# Editing an antibody Fv against ribonuclease P protein component 1

Target, ribonuclease P protein component 1: MTLTAQNLVRHELTGMEVEVVISKDPNKIGIKGVVVEESKNLLTIKTSKNETKIPKKECVFRFKLGGQKIDINGEKLVGRPEDRIKR

Starting Fv: VH: EVQLLESGGGLVQPGGSLRLSCAASGFTIRRYAMSWVRQAPGKGLEWVSSIRRRSDTTYYADSVKGRFTISRDNSKNTLYLQMNSLRAEDTAVYYCARLDFSYNPSRSNKAVWGQGTTVTVSS VL: QAVLTQPASLSASPGASASLTCTLRSGINVGNHLIYWYQQKPGSPPQYLLRYLDDSFKQQGSGVPSRFSGSKDASANAGILLISGLQSEDEADYYCMIEHDDKIVFGGGTKLTVL

Computed backbone of the complex, before any changes:
Amino acid sequence: MTLTAQNLVRHELTGMEVEVVISKDPNKIGIKGVVVEESKNLLTIKTSKNETKIPKKECVFRFKLGGQKIDINGEKLVGRPEDRIKR
Amino acid sequence: EVQLLESGGGLVQPGGSLRLSCAASGFTIRRYAMSWVRQAPGKGLEWVSSIRRRSDTTYYADSVKGRFTISRDNSKNTLYLQMNSLRAEDTAVYYCARLDFSYNPSRSNKAVWGQGTTVTVSS
Amino acid sequence: QAVLTQPASLSASPGASASLTCTLRSGINVGNHLIYWYQQKPGSPPQYLLRYLDDSFKQQGSGVPSRFSGSKDASANAGILLISGLQSEDEADYYCMIEHDDKIVFGGGTKLTVL
């Protein structure tokens, strides 16, 4: 299965490796870990140190699955997985 | 206001060593990923090494791995490149760069590059 | 196989448009990558121009004229830098850049000549 930015918006994100590559809050840039929880507006990312809640709208995220990396505007990820799948 | 100033270049024989320094002003070096990029005479840009923001994690181009070491001293706000076992193909202008940009487009959204320091490896 | 391929040179007339391509290696999908563009004039360090992910995320560098724009051509697997209304000052070397496998990769650069 080949992930793209278009089909990633229709998948649940829990369990994916992620990095915040762009953020309106400069203290969030470079946060890297695994998505452990997702709400309508937030991703919870488990890093090596802690869990951090990151607003979807304010970021560009880099997701990794296998050897593939996908940069996606977090505005496209707003909504719960069940709602995004209907789109 | 944001500046990078490289130093430490020079003429060195093959097999020799040099340490490049890059003094940063106008920002805190630890908060950003920092990179070295080189350009051989008449050639294109070649990434050499980076160090992650807020981390000591480092990355190297295959051509320099095992010979070069990137580091930073946060108390001096300075980035370093230790270059060992130098070869003729390492001859280049070496740029210090902050390639990591803020999201806020109402502020300056610049990469910051130094003016470069020249390394010449020649017998 | 190079990760990024750019034509070595391109010529265009003043007032015309130039379309500079940055083709990604087969197996690396252009749609998945933030593409950065830099301009370099002789004797100077590179200058950031813009970055492009998609129509909802693209950012111009400070002081970069709006006649510079980025896009992607999915069928060619390429990032595109479009320079419209070419001026003599646009004569320079242009580099694309991506992050791939935790490394920064530059294209070989395109020398743009404005004749």

Every structure and outcome below reflects a computed view of the interface, not a laboratory measurement.

## Tryptophan at light 54

The first variant carried tryptophan in place of light Asp54 (numbering is sequential along each chain), a CDR-L2 residue salt-bridged to target Lys76. Due to this edit, the predicted interaction was severely undermined. The variant could not be placed reliably on the target, probably because a bulky, neutral ring could not replace the charge pair.

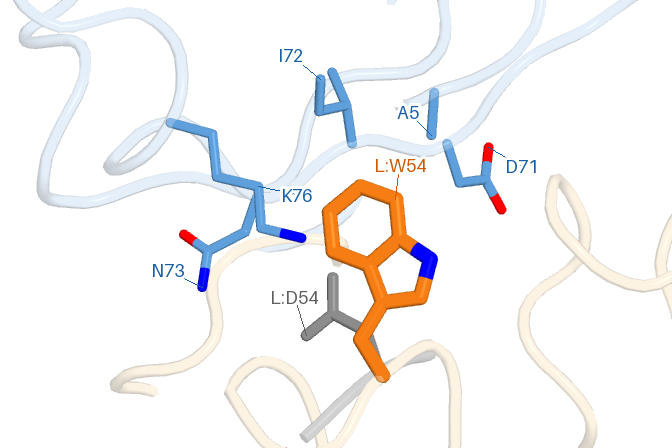
Tryptophan (orange) in place of light Asp54 (gray), with target residues in blue, including Asn73 and Lys76. In every panel, a dashed line is a polar contact in that particular model; some don't hold up in repeat predictions, and the text doesn't count them.

## Aspartate at light 32

Aspartate in place of light Asn32 altered a CDR-L1 residue that rested against target Ile70 and paired backbone to backbone with target Asp71. This variant was predicted to bind far less tightly than the parent. Its contacts were uncertain, but repulsion from Asp71 was a plausible cause.

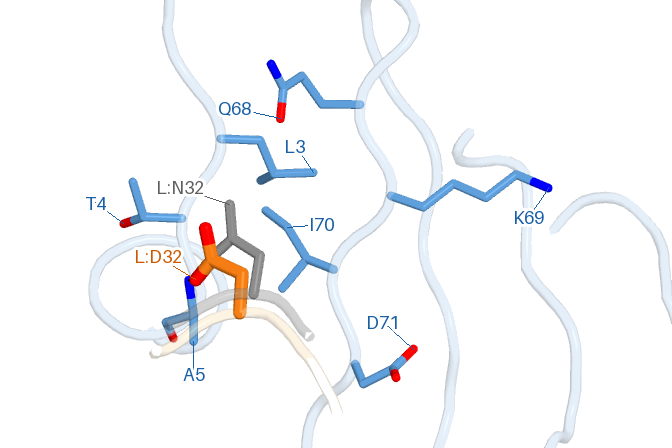
Aspartate in place of light Asn32, near target Lys69, Ile70 and Asp71.

## Tryptophan at heavy 101

Tryptophan in place of heavy Phe101 enlarged a CDR-H3 ring that only grazed target Ile29. Predicted binding remained comparable, and the parent was retained. Tryptophan made the same glancing contact, suggesting that the extra surface went unused.

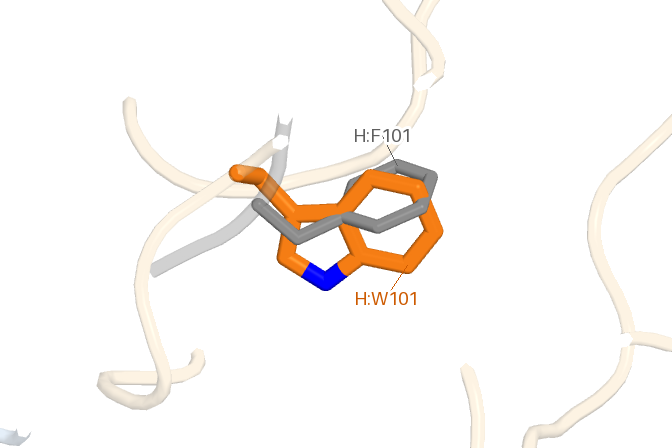
Tryptophan in place of heavy Phe101, with no target residue close enough to show.

## Serine at heavy 103, threonine at light 54, tyrosine at light 57

This variant combined serine in place of heavy Tyr103, threonine in place of light Asp54 and tyrosine in place of light Phe57. On the target, Tyr103 had covered Ile22 and Lys24, Asp54 had paired with Lys76, and Phe57 had covered Ile22 and Val60. The expected effect on affinity was strongly detrimental. No dependable arrangement emerged; lost aromatic packing and the missing charge may both have contributed.

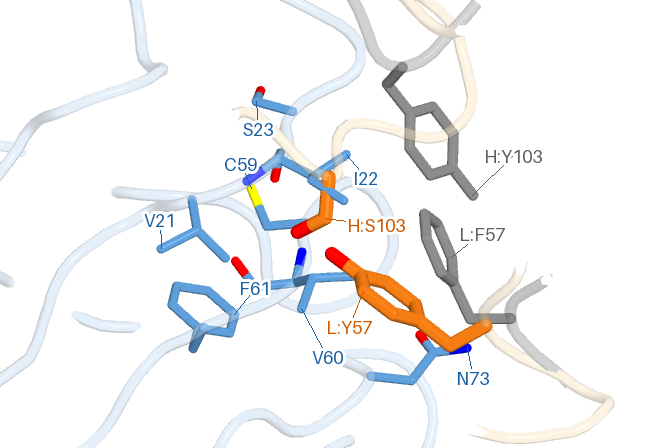
Tyrosine in place of light Phe57 and serine in place of heavy Tyr103, near target Ile22 and Val60.

## Leucine at heavy 101, glutamine at light 34, serine at light 99

Leucine in place of heavy Phe101 accompanied glutamine in place of light Leu34 and serine in place of light Glu99. Phe101 had brushed target Ile29, Leu34 had touched target Ile22 and bonded through its backbone to target Asp71, and Glu99 had formed a salt bridge with target Arg62. When these edits were introduced, the modelled complex was much weaker. Its geometry was unresolved, though giving up a hydrophobic contact and an ion pair offered a likely explanation.

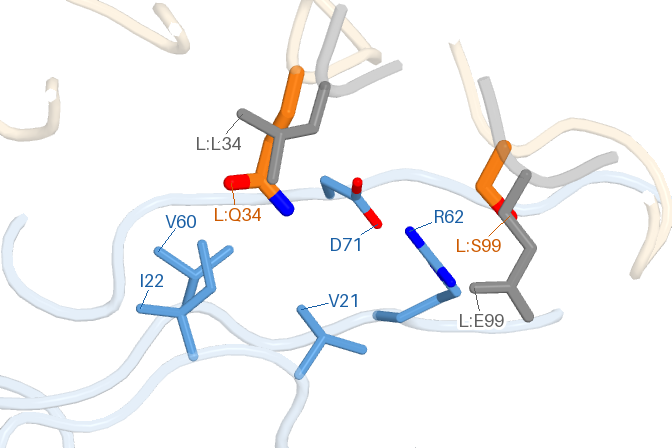
Glutamine in place of light Leu34 and serine in place of light Glu99, near target Ile22, Arg62 and Asp71.

## Tryptophan at light 32, histidine at light 56

Tryptophan in place of light Asn32, the neighbour of target Ile70 and Asp71, came with histidine in place of light Ser56, which hydrogen-bonded to target Asn73. The pair was a predicted loss for binding. New contacts could not be assigned, but either ring may have crowded a site suited to a small polar residue.

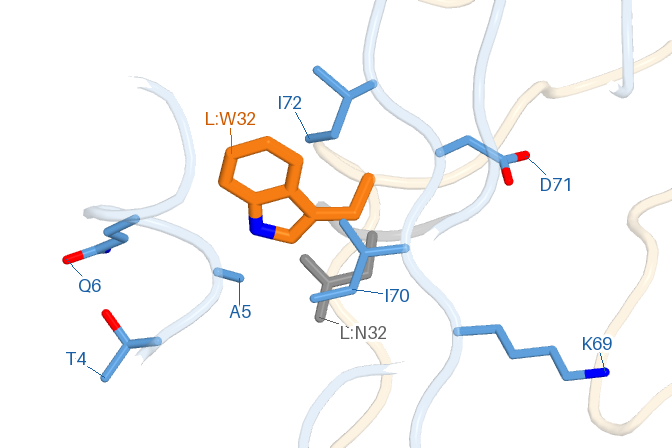
Tryptophan in place of light Asn32, near target Ala5, Ile70 and Asp71.

## Glycine at heavy 54, phenylalanine at light 53

Glycine in place of heavy Arg54 was paired with phenylalanine in place of light Leu53. The arginine had hydrogen-bonded to target Asn27, and the leucine had nestled against target Val60, Asp71 and Ile72. Due to these edits, the computed interaction was greatly undermined. Without a trustworthy structure, a looser CDR-H2 and an oversized ring both remained possible causes.

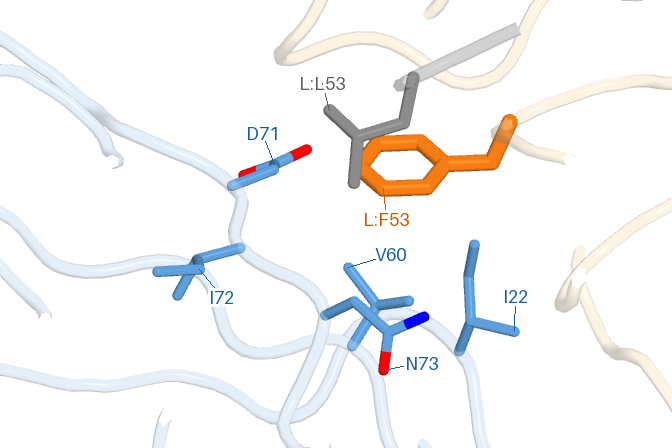
Phenylalanine in place of light Leu53, near target Val60, Asp71 and Ile72.

## Methionine at light 32, phenylalanine at light 53

Methionine in place of light Asn32 and phenylalanine in place of light Leu53 changed residues lying along the target strand from Ile70 to Ile72. The variant was expected to bind much less tightly than the parent. It found no well-defined position. The recurrence of phenylalanine cast suspicion on that edit, but it was never tested alone.

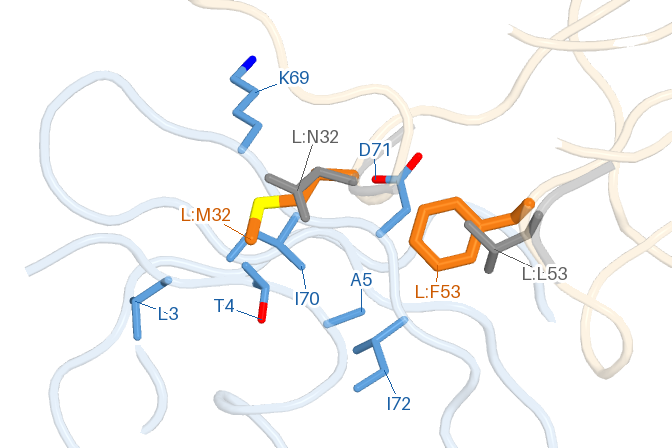
Methionine in place of light Asn32 and phenylalanine in place of light Leu53, near target Ile70, Asp71 and Ile72.

## Isoleucine at heavy 103, glycine at light 53

Isoleucine in place of heavy Tyr103 removed the ring over target Ile22 and Lys24, while glycine in place of light Leu53 removed the side chain against target Val60, Asp71 and Ile72. Predicted binding deteriorated sharply. The resulting interface was uncertain, but thinner nonpolar packing at either site could have been responsible.

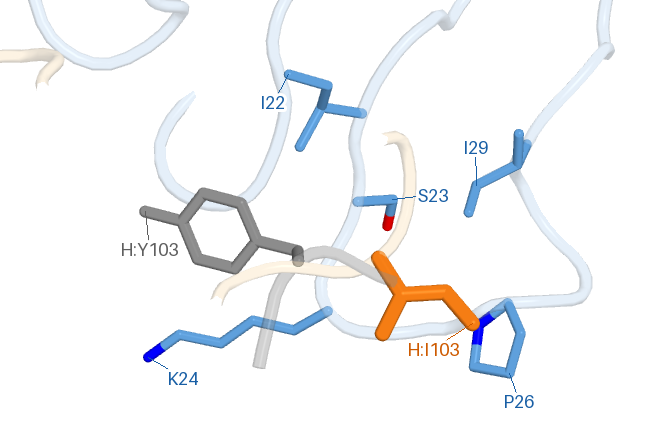
Isoleucine in place of heavy Tyr103, near target Ile22, Ser23 and Lys24.

## Asparagine at heavy 53 and 100

Asparagine in place of heavy Arg53 came with asparagine in place of heavy Asp100. Arg53 had lain against target Ile29 and Gly30 and bonded to the Ile29 backbone; Asp100 had only skimmed Ile29. The expected effect on affinity was beneficial, and this variant became the parent.

Asn53 kept the backbone bond, while Asn100 gained one to the backbone of target Val21. Unlike a carboxylate, an amide can donate a hydrogen bond, which may have helped, although the edits were not separated.

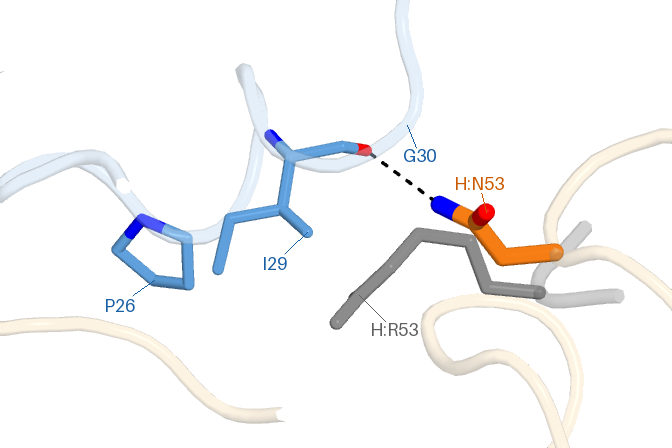
Asparagine in place of heavy Arg53, near target Pro26, Ile29 and Gly30.

## Serine at heavy 107, tyrosine at light 33, glycine at light 102

The edits were serine in place of heavy Arg107, tyrosine in place of light His33 and glycine in place of light Asp102. Arg107 had made no lasting contact, His33 had grazed target Lys69 and Asp71, and Asp102 had formed a salt bridge with Lys69. When they were introduced, the modelled complex was tighter, and all were carried forward.

Tyr33 lay against Lys69, while Ser107 and Gly102 had no steady partner. Light Asn32 gained hydrogen bonds to the backbones of target Leu3 and Lys69, and the light Glu99 backbone bonded to Lys69. These gains apparently outweighed losing the salt bridge and the contact between light Leu53 and target Val60.

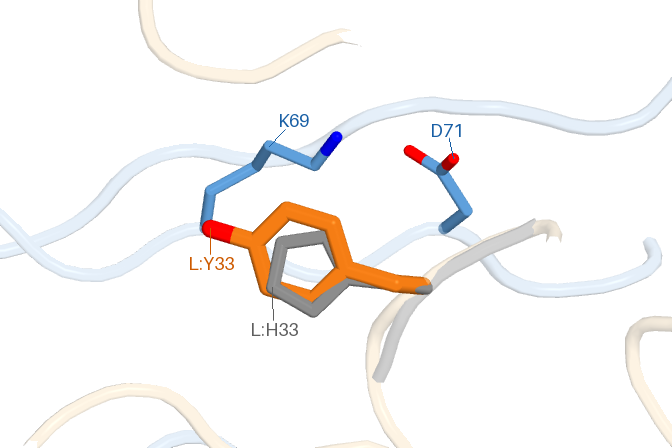
Tyrosine in place of light His33, near target Lys69 and Asp71.

## Aspartate at light 32 and 102

Aspartate in place of light Asn32, which now engaged target Leu3 and Lys69 through Asp71, accompanied aspartate in place of light Gly102, which had no steady partner. Together they were a predicted loss for binding.

The salt bridge to target Lys69 returned, but light Tyr33 and Glu99 lost their contacts with that lysine. Asp32 still met Ile70 and Asp71, but traded its bonds to Leu3 and Lys69 for the backbone of target Ala5. The ion pair seemingly could not compensate for the disrupted network.

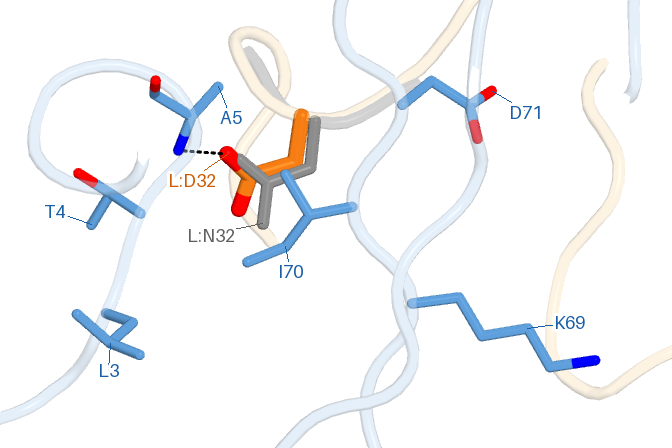
Aspartate in place of light Asn32, near target Leu3, Ala5, Lys69 and Asp71.

## Methionine at heavy 32, threonine at heavy 53, glutamine at light 56

This variant had methionine in place of heavy Tyr32, threonine in place of heavy Asn53 and glutamine in place of light Ser56. The old residues had respectively touched target Pro26, bonded to the target Ile29 backbone and bonded to target Asn73. Due to these edits, the predicted interaction was undermined.

Met32 made no stable contact, Thr53 and Gln56 only brushed the target, and the bridge from light Asp54 to target Lys76 disappeared. Added packing by light Leu53 on target Val60 and Asn73 was apparently too little recompense.

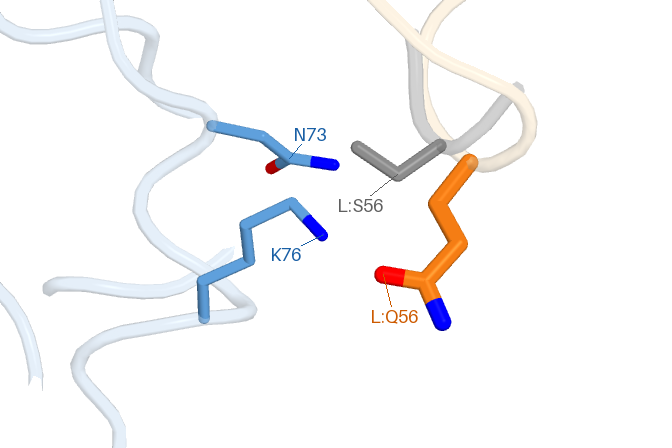
Glutamine in place of light Ser56, near target Asn73 and Lys76.

## Tyrosine at heavy 31

Tyrosine in place of heavy Arg31 changed a CDR-H1 residue that hydrogen-bonded to target Asn27. The variant was predicted to bind far less tightly than the parent. Its placement was unreliable. A rigid ring may have been unable to reproduce arginine's reach, though that contact alone hardly explained so large a loss.

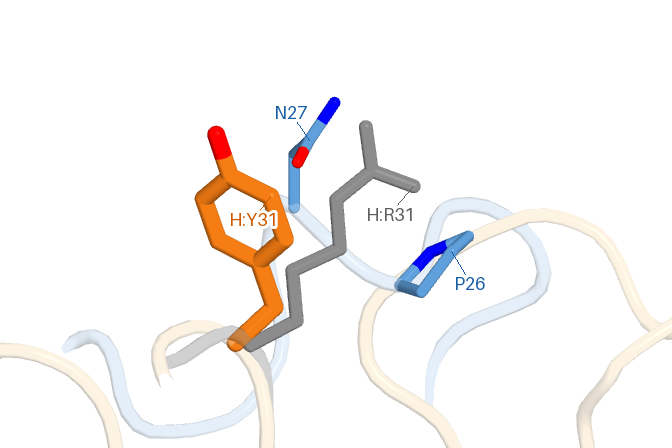
Tyrosine in place of heavy Arg31, near target Pro26 and Asn27.

## Aspartate at heavy 55

Aspartate in place of heavy Ser55 added charge at a CDR-H2 position without a steady target contact. Predicted binding improved, and the variant became the parent. Asp55 made no lasting contact either, but heavy Arg52 now lay against target Lys32. The acid may have eased repulsion between those positive side chains.

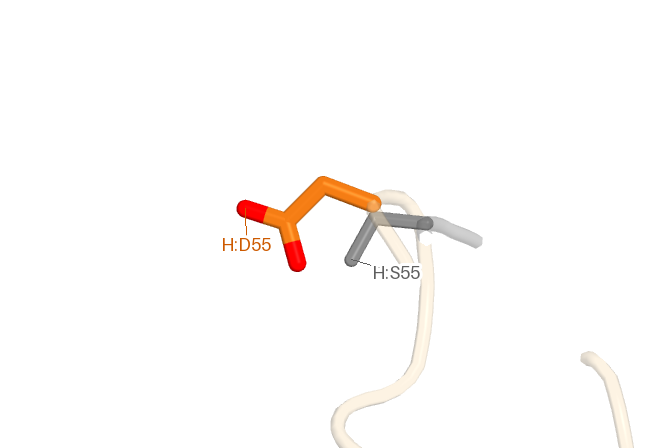
Aspartate in place of heavy Ser55, with no target residue close enough to show.

## Leucine at heavy 54, isoleucine at light 33

Leucine in place of heavy Arg54 came with isoleucine in place of light Tyr33. Arg54 had bonded to the backbones of target Asn27 and Ile29 while covering Gly30 and Ile31; Tyr33 had rested on target Lys69. The expected effect on affinity was detrimental.

Leu54 preserved the packing without the hydrogen bonds. Ile33 merely grazed target Asp71, and light Asn32 lost its bonds to target Leu3 and Lys69. These losses probably outweighed contacts regained by heavy Tyr32 and light Leu34.

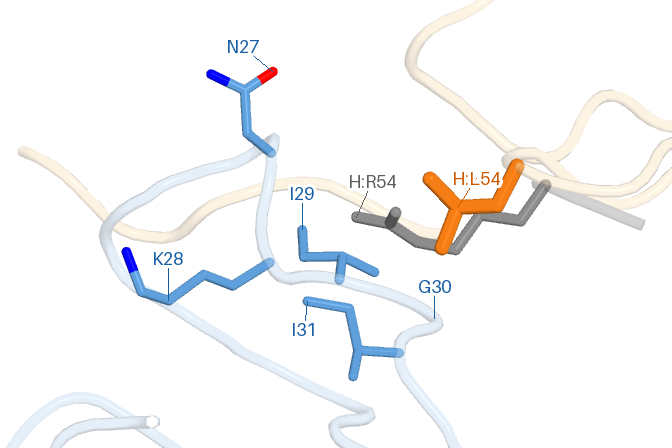
Leucine in place of heavy Arg54, near target Asn27, Ile29, Gly30 and Ile31.

## The resulting design

The best design, predicted to bind far better than the start, carried heavy Asn53, Asp55, Asn100 and Ser107 with light Tyr33 and Gly102.

Final Fv: VH: EVQLLESGGGLVQPGGSLRLSCAASGFTIRRYAMSWVRQAPGKGLEWVSSIRNRDDTTYYADSVKGRFTISRDNSKNTLYLQMNSLRAEDTAVYYCARLNFSYNPSSSNKAVWGQGTTVTVSS VL: QAVLTQPASLSASPGASASLTCTLRSGINVGNYLIYWYQQKPGSPPQYLLRYLDDSFKQQGSGVPSRFSGSKDASANAGILLISGLQSEDEADYYCMIEHDGKIVFGGGTKLTVL

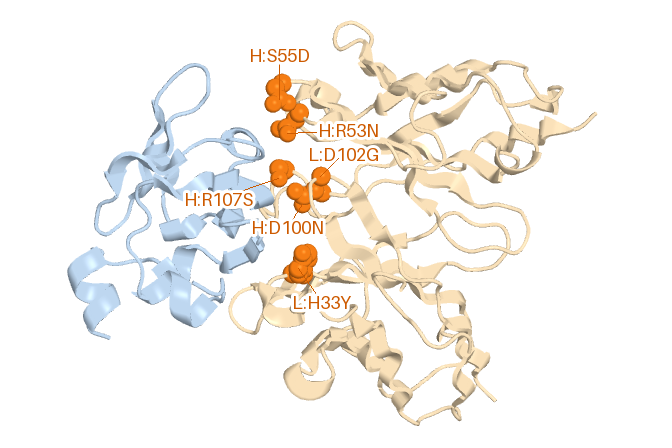
The final complex, with the target pale blue, the binder pale orange and side chains differing from the start as orange spheres.

On the light chain, the predictions favored asparagine at 32 and leucine at 53 along the target strand around Asp71, a small polar residue at 56 beside target Asn73, and acids at 54 and 99 facing target Lys76 and Arg62. Around target Lys69, they preferred the combination containing light Tyr33 and backbone hydrogen bonds over the salt bridge. Target Ile22 remained covered by light Leu34, light Phe57 and heavy Tyr103.

On the heavy chain, they favored arginine at 31, side chains able to hydrogen-bond to target backbone at 53, 54 and 100, and an acid at 55 near Arg52, the partner of target Glu19. They argued most directly against aspartate at light 32, tryptophan at light 54 and tyrosine at heavy 31. Combined edits also warned, less specifically, against enlarging light 32, 53 or 56 and stripping away the packing around target Ile22.